The starting design is a nanobody against an XRE family transcriptional regulator from Eubacteriales.

Target sequence: MGLEQRFGDRLKAIRLEHRMSQEDFARLLGTSKQVISRYETNQRTPKITVANRYAEILNVPISGLLGESCQPRKMEAAFDDFTCAIQSEIRGLTVENRQKLLEMARIFKLAQEQQKNTKE

Starting nanobody: QVQLVEYGGGSVQAGGYLRLSCVASGSISSFSMLGWYRQAPGKERELVASIYKNGTIFYADSVKGRFTISRDNAKNTVYLQMNSLKPEDTAVYYCAAFRPEDPTNAYWGQGTQVTVSS

Folding the sequences together gives this model.
Amino acid sequence: MGLEQRFGDRLKAIRLEHRMSQEDFARLLGTSKQVISRYETNQRTPKITVANRYAEILNVPISGLLGESCQPRKMEAAFDDFTCAIQSEIRGLTVENRQKLLEMARIFKLAQEQQKNTKE
Amino acid sequence: QVQLVEYGGGSVQAGGYLRLSCVASGSISSFSMLGWYRQAPGKERELVASIYKNGTIFYADSVKGRFTISRDNAKNTVYLQMNSLKPEDTAVYYCAAFRPEDPTNAYWGQGTQVTVSS
């Protein structure tokens, strides 16, 4: 039986093995029961920062939550390979430096919008 | 391979205290999570308290403020200090340990009975 194990399936497996309700698990992870339920039913895909935070709290490798989808396979990488490279670099950063990285991304987005709007 | 044995269970009156110990046959420093669980008759086994490798501690709401989990890696032992015990705390208490590479596969102790009479 070749069952696909997505983030939600792996998250649920950990919760059930730890014998935690969705409410208790949400409290552990700093979120709501509704958010946990949506992840576990695969109705919501987590941002990489959320997945990394949960892996840190649970003390499991991020690959145990995401699987092999974050392994780069080609140097001619599509956006997915760039995303995996960013995840690898973020893993070693402090919370403060992750926040700085997020702010830098926002700055680049604003600059792109300003360039489009400078035709006045 | 790793064996867990619980000690310290027994009978106590409401308002009393007990300290449980869980001794491992091997090193506990590598586990991602160590926890105390309990199972009352006719109920499912539930998490009471857990301590994660990074030091994060979790308590069930029903025991928060009354129970304290701790660990001593040098003695390969996990403790549960149970204060202000209530009759509803009556259960078999189990120690469990989970590895980082497979957090869905646990090592379990055989359990120790805690009975709190009113």

Both chains are numbered sequentially, without an antibody numbering scheme. All structures and binding outcomes here come from computation, not experiment.

The nanobody sits across several target helices and their adjoining loops. In CDR2, its Y52 lies against target H18, L28 and L58, and its F58 against target M20, D24, R27 and L28. CDR1 touches target N59, and CDR3 reaches target I14, E17 and V60. From the framework, Y37 hydrogen-bonds to the backbone of target H18, and D61 forms a salt bridge with target R27.

Each candidate modifies the best design so far and is compared with it. Substituted residues always belong to the binder, and their contacts to the target.

## Candidate 1

Q: F58 covers target M20, D24, R27 and L28, and T104 touches A13 and I14. How do F58->Q and T104->R affect complex formation?

A: It is predicted to be disfavoured. No reliable pose emerges. Both substitutions bring polar groups to largely nonpolar contacts, so either could be responsible.

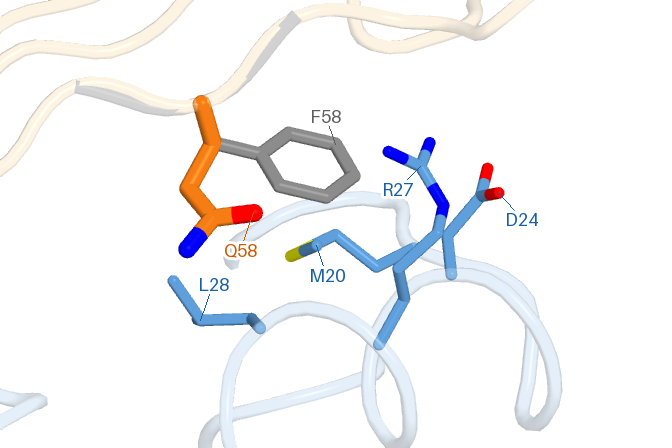
F58->Q on the earlier pose beside target M20, D24, R27 and L28, with the old side chain gray, the new orange and target residues blue. These views use one predicted model apiece and draw its polar contacts as dashes; a bond that most other predictions lack is treated as absent in the text.

## Candidate 2

Q: Besides F58's patch, F98 contacts target E17 and H18, and P103 contacts I14 and V60. What's the verdict on F58->L, F98->Y and P103->F?

A: Unfavourable: weaker predicted binding. The placement becomes uncertain. Leucine may cover less than a flat ring does, though the CDR3 changes could also matter.

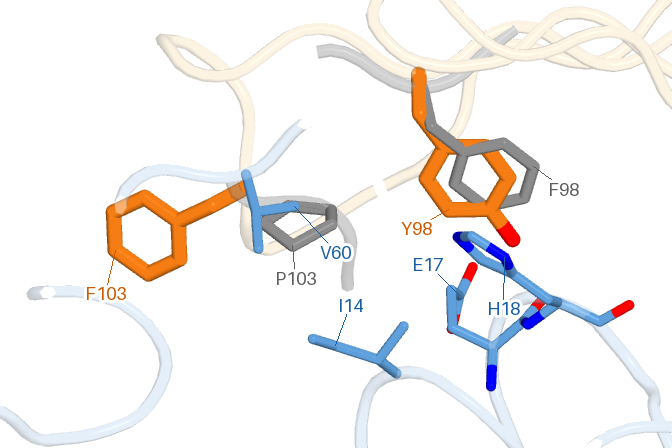
P103->F and F98->Y on the earlier pose, near target I14, E17, H18 and V60.

## Candidate 3

Q: P100 grazes target N59, V60 and P61, while E101 has no stable partner. Is P100->Y with E101->D a downgrade?

A: No, a large predicted upgrade, and both carry forward. Y100 rests on V60, P61 and G64, while D101 stays unengaged. The ring probably helps by covering nonpolar surface that proline hardly reaches, though it is not tested alone.

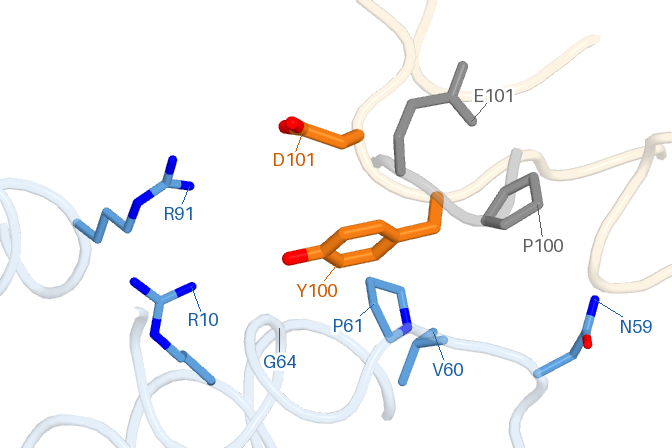
P100->Y and E101->D near target N59, V60, P61 and G64.

## Candidate 4

Q: F58 lies over target M20, D24, R27 and L28, and F98 against E17 and H18. Do F58->S and F98->M reduce affinity?

A: Yes, predicted affinity falls sharply. No convincing complex forms. Two rings go at once, and serine seems far too small for F58's patch.

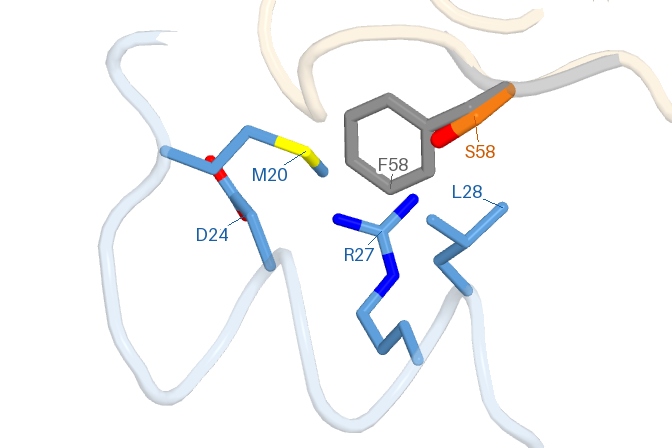
F58->S on the earlier pose, facing target M20, D24, R27 and L28.

## Candidate 5

Q: D102, P103 and A106 currently lack lasting target contacts. What do D102->Y, P103->D and A106->T do to complex formation?

A: It is predicted to be essentially unaffected, and none is kept. Y102 hydrogen-bonds to Q87, Y102 and D103 touch R91, and T106 hydrogen-bonds to E17. Extra contacts need not improve a design.

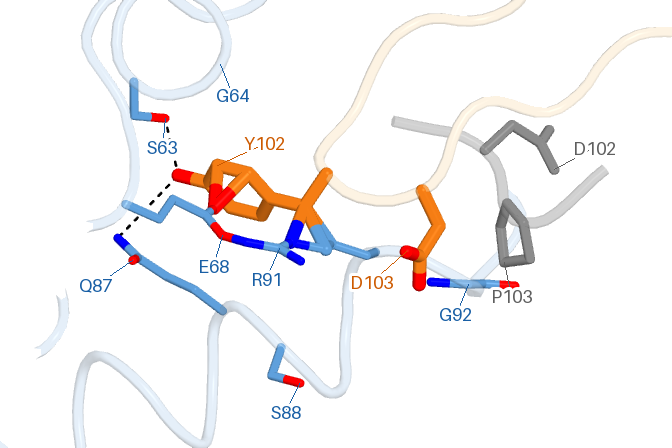
D102->Y and P103->D near target Q87 and R91, with the old binder overlaid on the new pose.

## Candidate 6

Q: F98 touches target E17 and H18, while T104 now has no regular partner. What's the verdict on F98->L and T104->I?

A: Favourable: stronger predicted binding, and both carry forward. L98 keeps H18, I104 settles on A13 and I14, and binder P103 regains I14 and V60. Isoleucine plausibly suits this nonpolar helix face, though leucine may also help the loop settle.

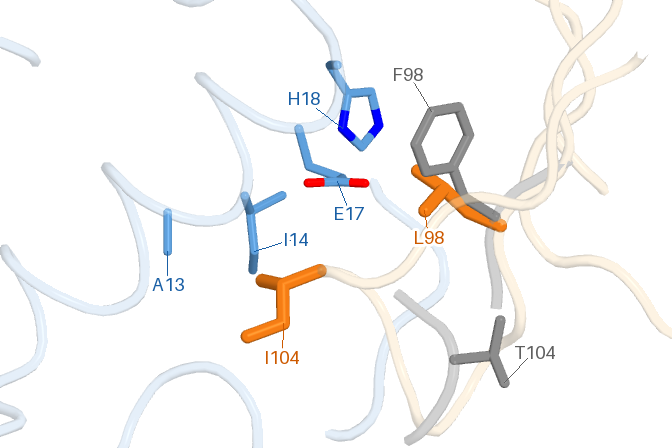
F98->L and T104->I near target A13, I14, E17 and H18, with the old binder overlaid on the new pose.

## Candidate 7

Q: S32 touches target N59, while S29 and D102 are unengaged. Are S29->F, S32->N and D102->Y a downgrade?

A: Yes, a predicted downgrade. N32 hydrogen-bonds to N59's backbone, Y102 reaches P61 and G64, and F29 finds nothing. Binder P103 loses I14 and V60, and I104 loses A13, which may outweigh the gains.

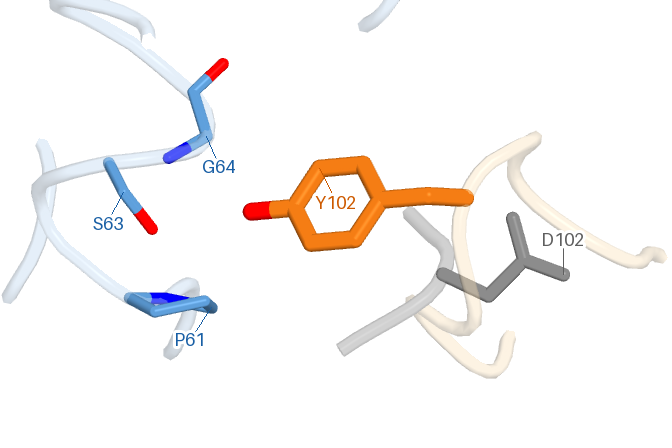
D102->Y beside target P61, S63 and G64.

## Candidate 8

Q: S32 contacts target N59, F31 skims it, and D101 skims P61. Do F31->Y, S32->T and D101->G reduce affinity?

A: Yes, predicted affinity decreases. Y31 and T32 behave like their predecessors, but G101 loses touch and binder P103 again leaves I14 and V60. Glycine may loosen CDR3.

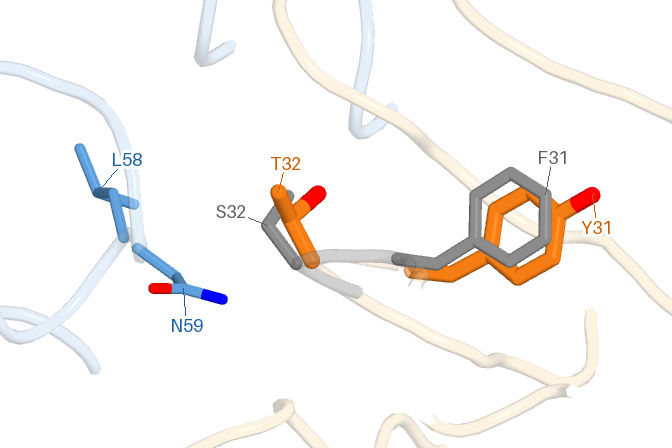
S32->T and F31->Y beside target L58 and N59.

## Candidate 9

Q: Y52 hydrogen-bonds to target H18 and nestles against L28 and L58. D101 grazes P61, and I104 touches A13 and I14. How do Y52->H, D101->E and I104->G affect complex formation?

A: It is predicted to be strongly disfavoured. The pose is no longer dependable. Histidine is smaller and more polar than tyrosine, and glycine removes I104's side chain, so two nonpolar contacts probably suffer.

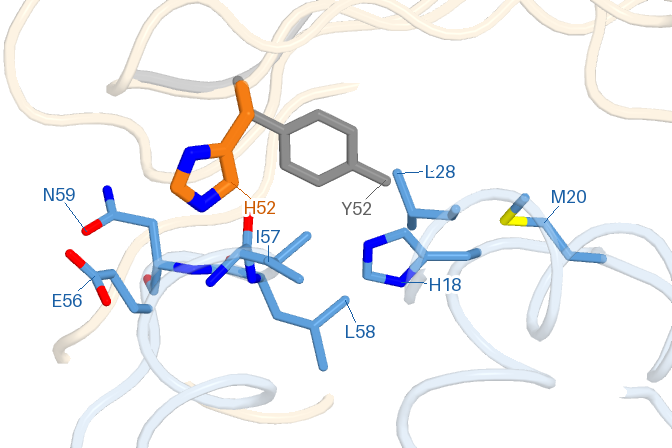
Y52->H on the earlier pose, near target H18, L28 and L58.

## Candidate 10

Q: Y52 and F58 share target L28, with H18 and L58 on Y52's side and M20, D24 and R27 on F58's. What's the verdict on Y52->W and F58->G?

A: Very unfavourable: much weaker predicted binding. No clear arrangement emerges. Glycine strips away F58's coverage, and tryptophan may be too bulky for tyrosine's place.

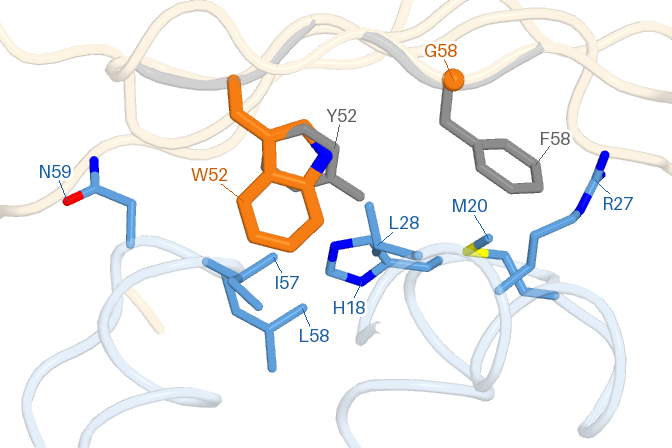
Y52->W and F58->G on the earlier pose, near target H18, M20, R27 and L28.

## Candidate 11

Q: N54 hydrogen-bonds to the backbone of target E56. N105 brushes E17, and A106 touches E17 and bonds to it through its own backbone. Are N54->R, N105->K and A106->T a downgrade?

A: No, a predicted upgrade, and all three carry forward. R54 forms a salt bridge with E56, T106 adds a side-chain hydrogen bond to E17, and K105 only brushes E17. Pairing with these glutamates probably helps, although T106 also bonds to E17 in candidate 5 without an overall gain.

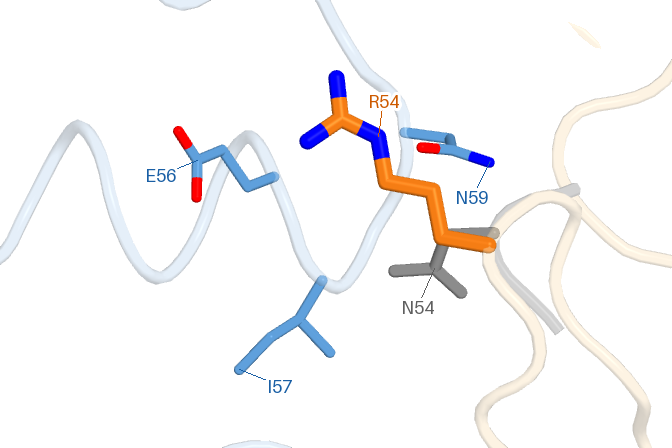
N54->R beside target E56, I57 and N59.

## Candidate 12

Q: Y52 meets target H18, L28 and L58, and Y100 covers V60, P61 and G64. Do Y52->G and Y100->D reduce affinity?

A: Yes, predicted affinity drops steeply. The binder cannot be placed reliably, probably because both rings vanish and a charge arrives at a nonpolar patch.

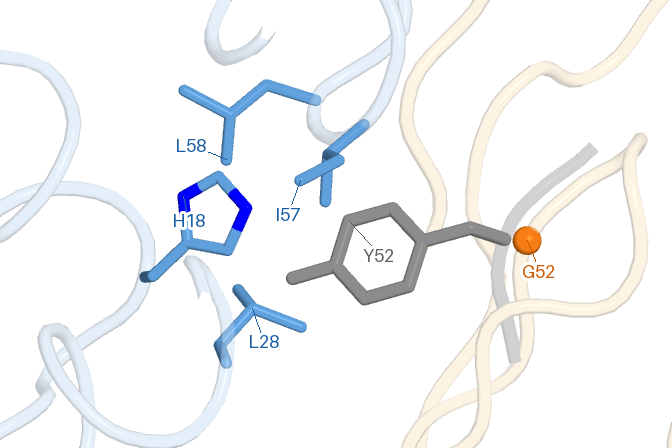
Y52->G on the earlier pose, facing target H18, L28, I57 and L58.

## Candidate 13

Q: S32 now hydrogen-bonds to the backbone of target N59, and Y100 covers V60, P61 and G64. How do S32->N and Y100->F affect complex formation?

A: It is predicted to be disfavoured. N32 keeps the bond but loses packing against N59, and F100 trades P61 and G64 for I14 and H18. Either change could be costly.

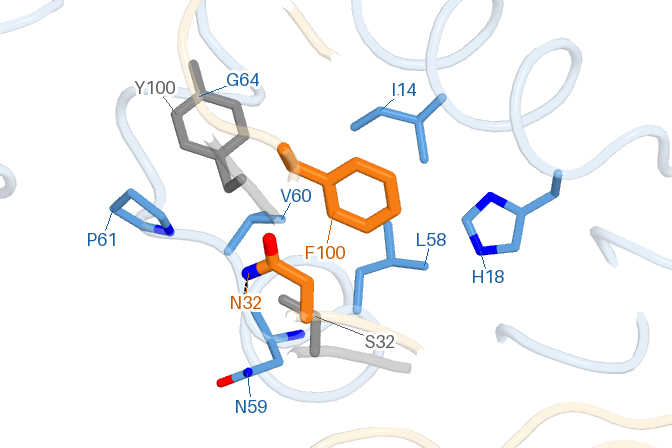
Y100->F and S32->N near target I14, H18, N59, V60 and P61.

## Candidate 14

Q: I104 now touches target I14 and E17, and T106 hydrogen-bonds to E17. What's the verdict on I104->V and T106->E?

A: Indifferent: no real predicted change, and neither is kept. V104 retains only E17, E106 forms a salt bridge with R19, and binder Y100 shifts toward I14 and E17. Gains and losses apparently balance.

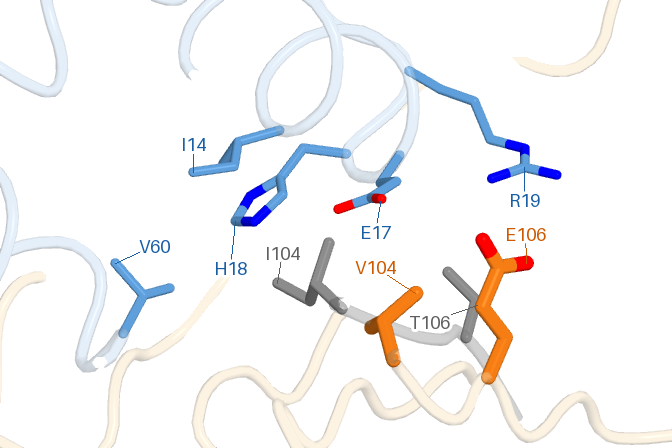
I104->V and T106->E near target I14, E17 and R19.

## Candidate 15

Q: S32 hydrogen-bonds to the backbone of target N59, and Y52 to H18. Are S32->I and Y52->F a downgrade?

A: Yes, a large predicted downgrade. No trustworthy pose remains. Both hydroxyls disappear, suggesting that a ring alone may not suffice at 52, though isoleucine could instead crowd N59.

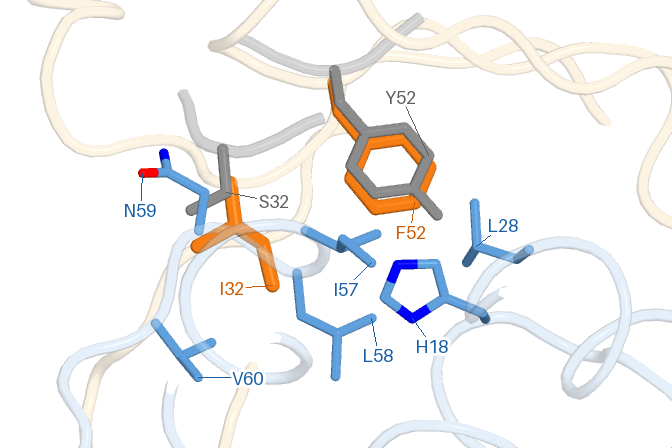
Y52->F and S32->I near target H18, L28, L58 and N59.

## Candidate 16

Q: S32 meets target N59, Y52 meets H18, L28 and L58, and I104 meets I14 and E17. Do S32->K, Y52->V and I104->T reduce affinity?

A: Yes, predicted affinity falls greatly. The docking is unresolved. Valine probably cannot span tyrosine's contacts, and lysine may fit poorly in serine's place.

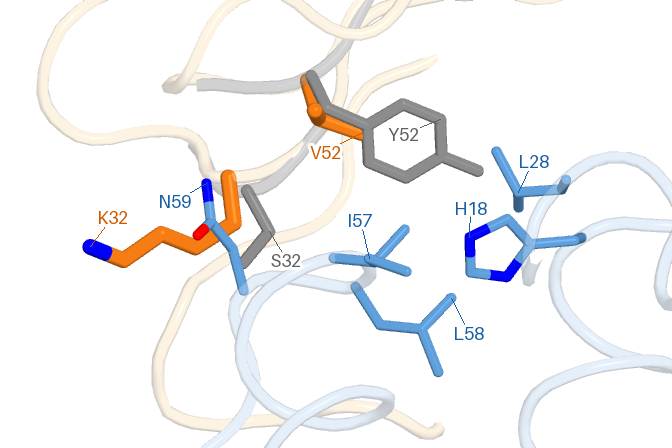
Y52->V and S32->K on the earlier pose, near target H18, L28, L58 and N59.

## Candidate 17

Q: K53 touches target N59, Y100 covers V60, P61 and G64, and I104 touches I14 and E17. How do K53->I, Y100->R and I104->V affect complex formation?

A: It is predicted to stay about level, and none is kept. R100 lies along N59 and P61 and hydrogen-bonds to N59's backbone, V104 touches A13 and I14, and I53 hardly reaches N59. Arginine's long chain and new bond may compensate for the ring.

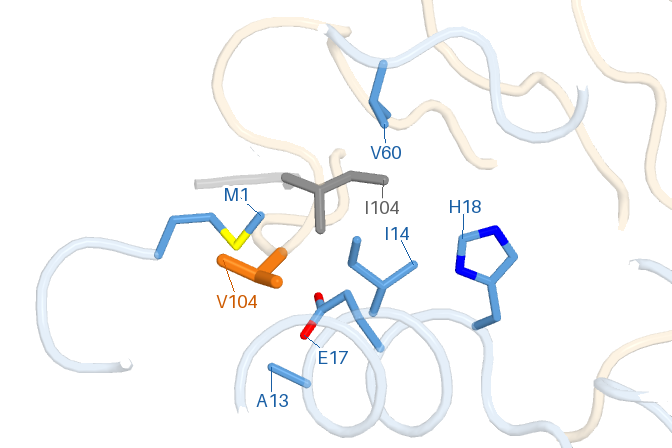
I104->V near target A13, I14 and E17.

## Candidate 18

Q: Y52 contacts target H18, L28 and L58, and R54 pairs with E56. What's the verdict on Y52->L and R54->Y?

A: Very unfavourable: much weaker predicted binding. The model finds no credible pose. Leucine cannot hydrogen-bond to H18, nor tyrosine form the salt bridge, and both losses may count.

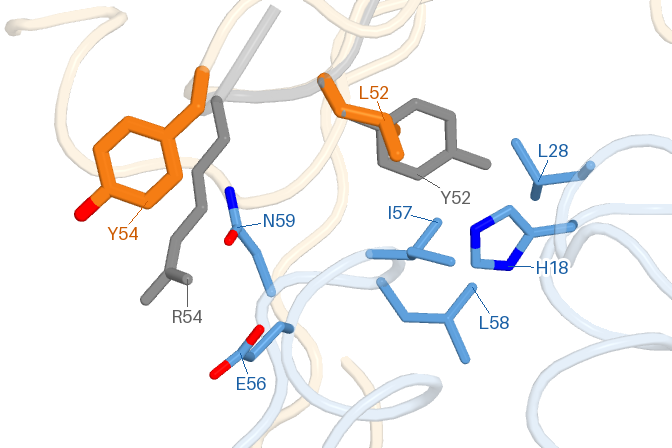
Y52->L and R54->Y on the earlier pose, near target H18, L28, E56 and L58.

## Candidate 19

Q: Y52 sits against target H18, L28 and L58, and L98 against E17 and H18. Are Y52->D and L98->R a downgrade?

A: Yes, a large predicted downgrade. The binder shifts, with D52 hydrogen-bonding to N59 and R98 touching H18. A short, charged side chain probably suits the two target leucines poorly.

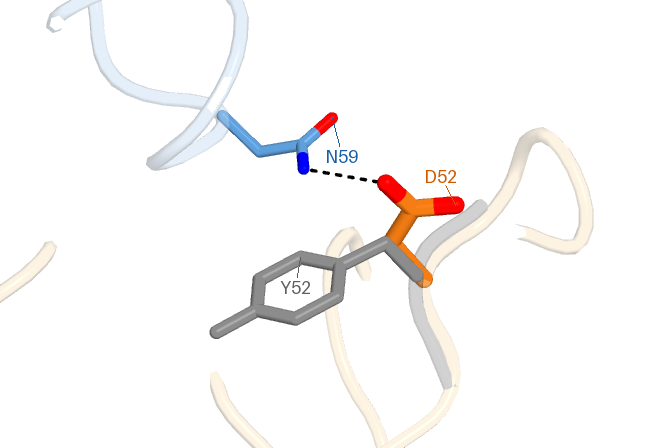
Y52->D beside target N59, with the old binder overlaid on the new pose.

## What the target wants

The best design overall is candidate 11, which carries N54->R, F98->L, P100->Y, E101->D, T104->I, N105->K and A106->T. Its interface is confidently modelled, and it is predicted to bind far better than the start.

Final nanobody: QVQLVEYGGGSVQAGGYLRLSCVASGSISSFSMLGWYRQAPGKERELVASIYKRGTIFYADSVKGRFTISRDNAKNTVYLQMNSLKPEDTAVYYCAALRYDDPIKTYWGQGTQVTVSS

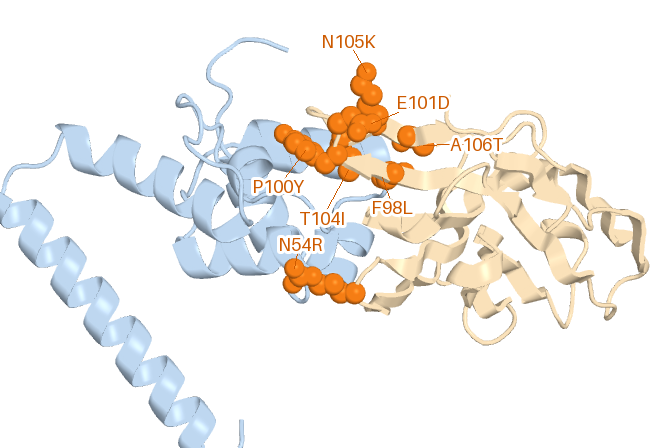
The final complex, with the target pale blue, the binder pale orange and side chains differing from the start as orange spheres.

The predictions favour keeping binder Y52, with its ring against target L28 and L58 and its hydrogen bond to H18, and binder F58 over target M20, D24, R27 and L28. Every candidate replacing either fares worse, although each includes other substitutions. The same holds for the small, polar binder S32 beside target N59.

In CDR3, they favour a large side chain at 100 near target V60 and P61, with tyrosine preferred and arginine apparently tolerated. Leucine at 98 suits target H18, and isoleucine or valine at 104 suits the helix bearing target I14 and E17. Around these contacts, binder R54 pairs with target E56 and binder T106 hydrogen-bonds to target E17, while framework Y37 and D61 keep their bonds to target H18 and R27.

The predictions argue against replacing the CDR2 rings, enlarging binder S32, or putting glycine or aspartate where a larger side chain covers nonpolar target surface.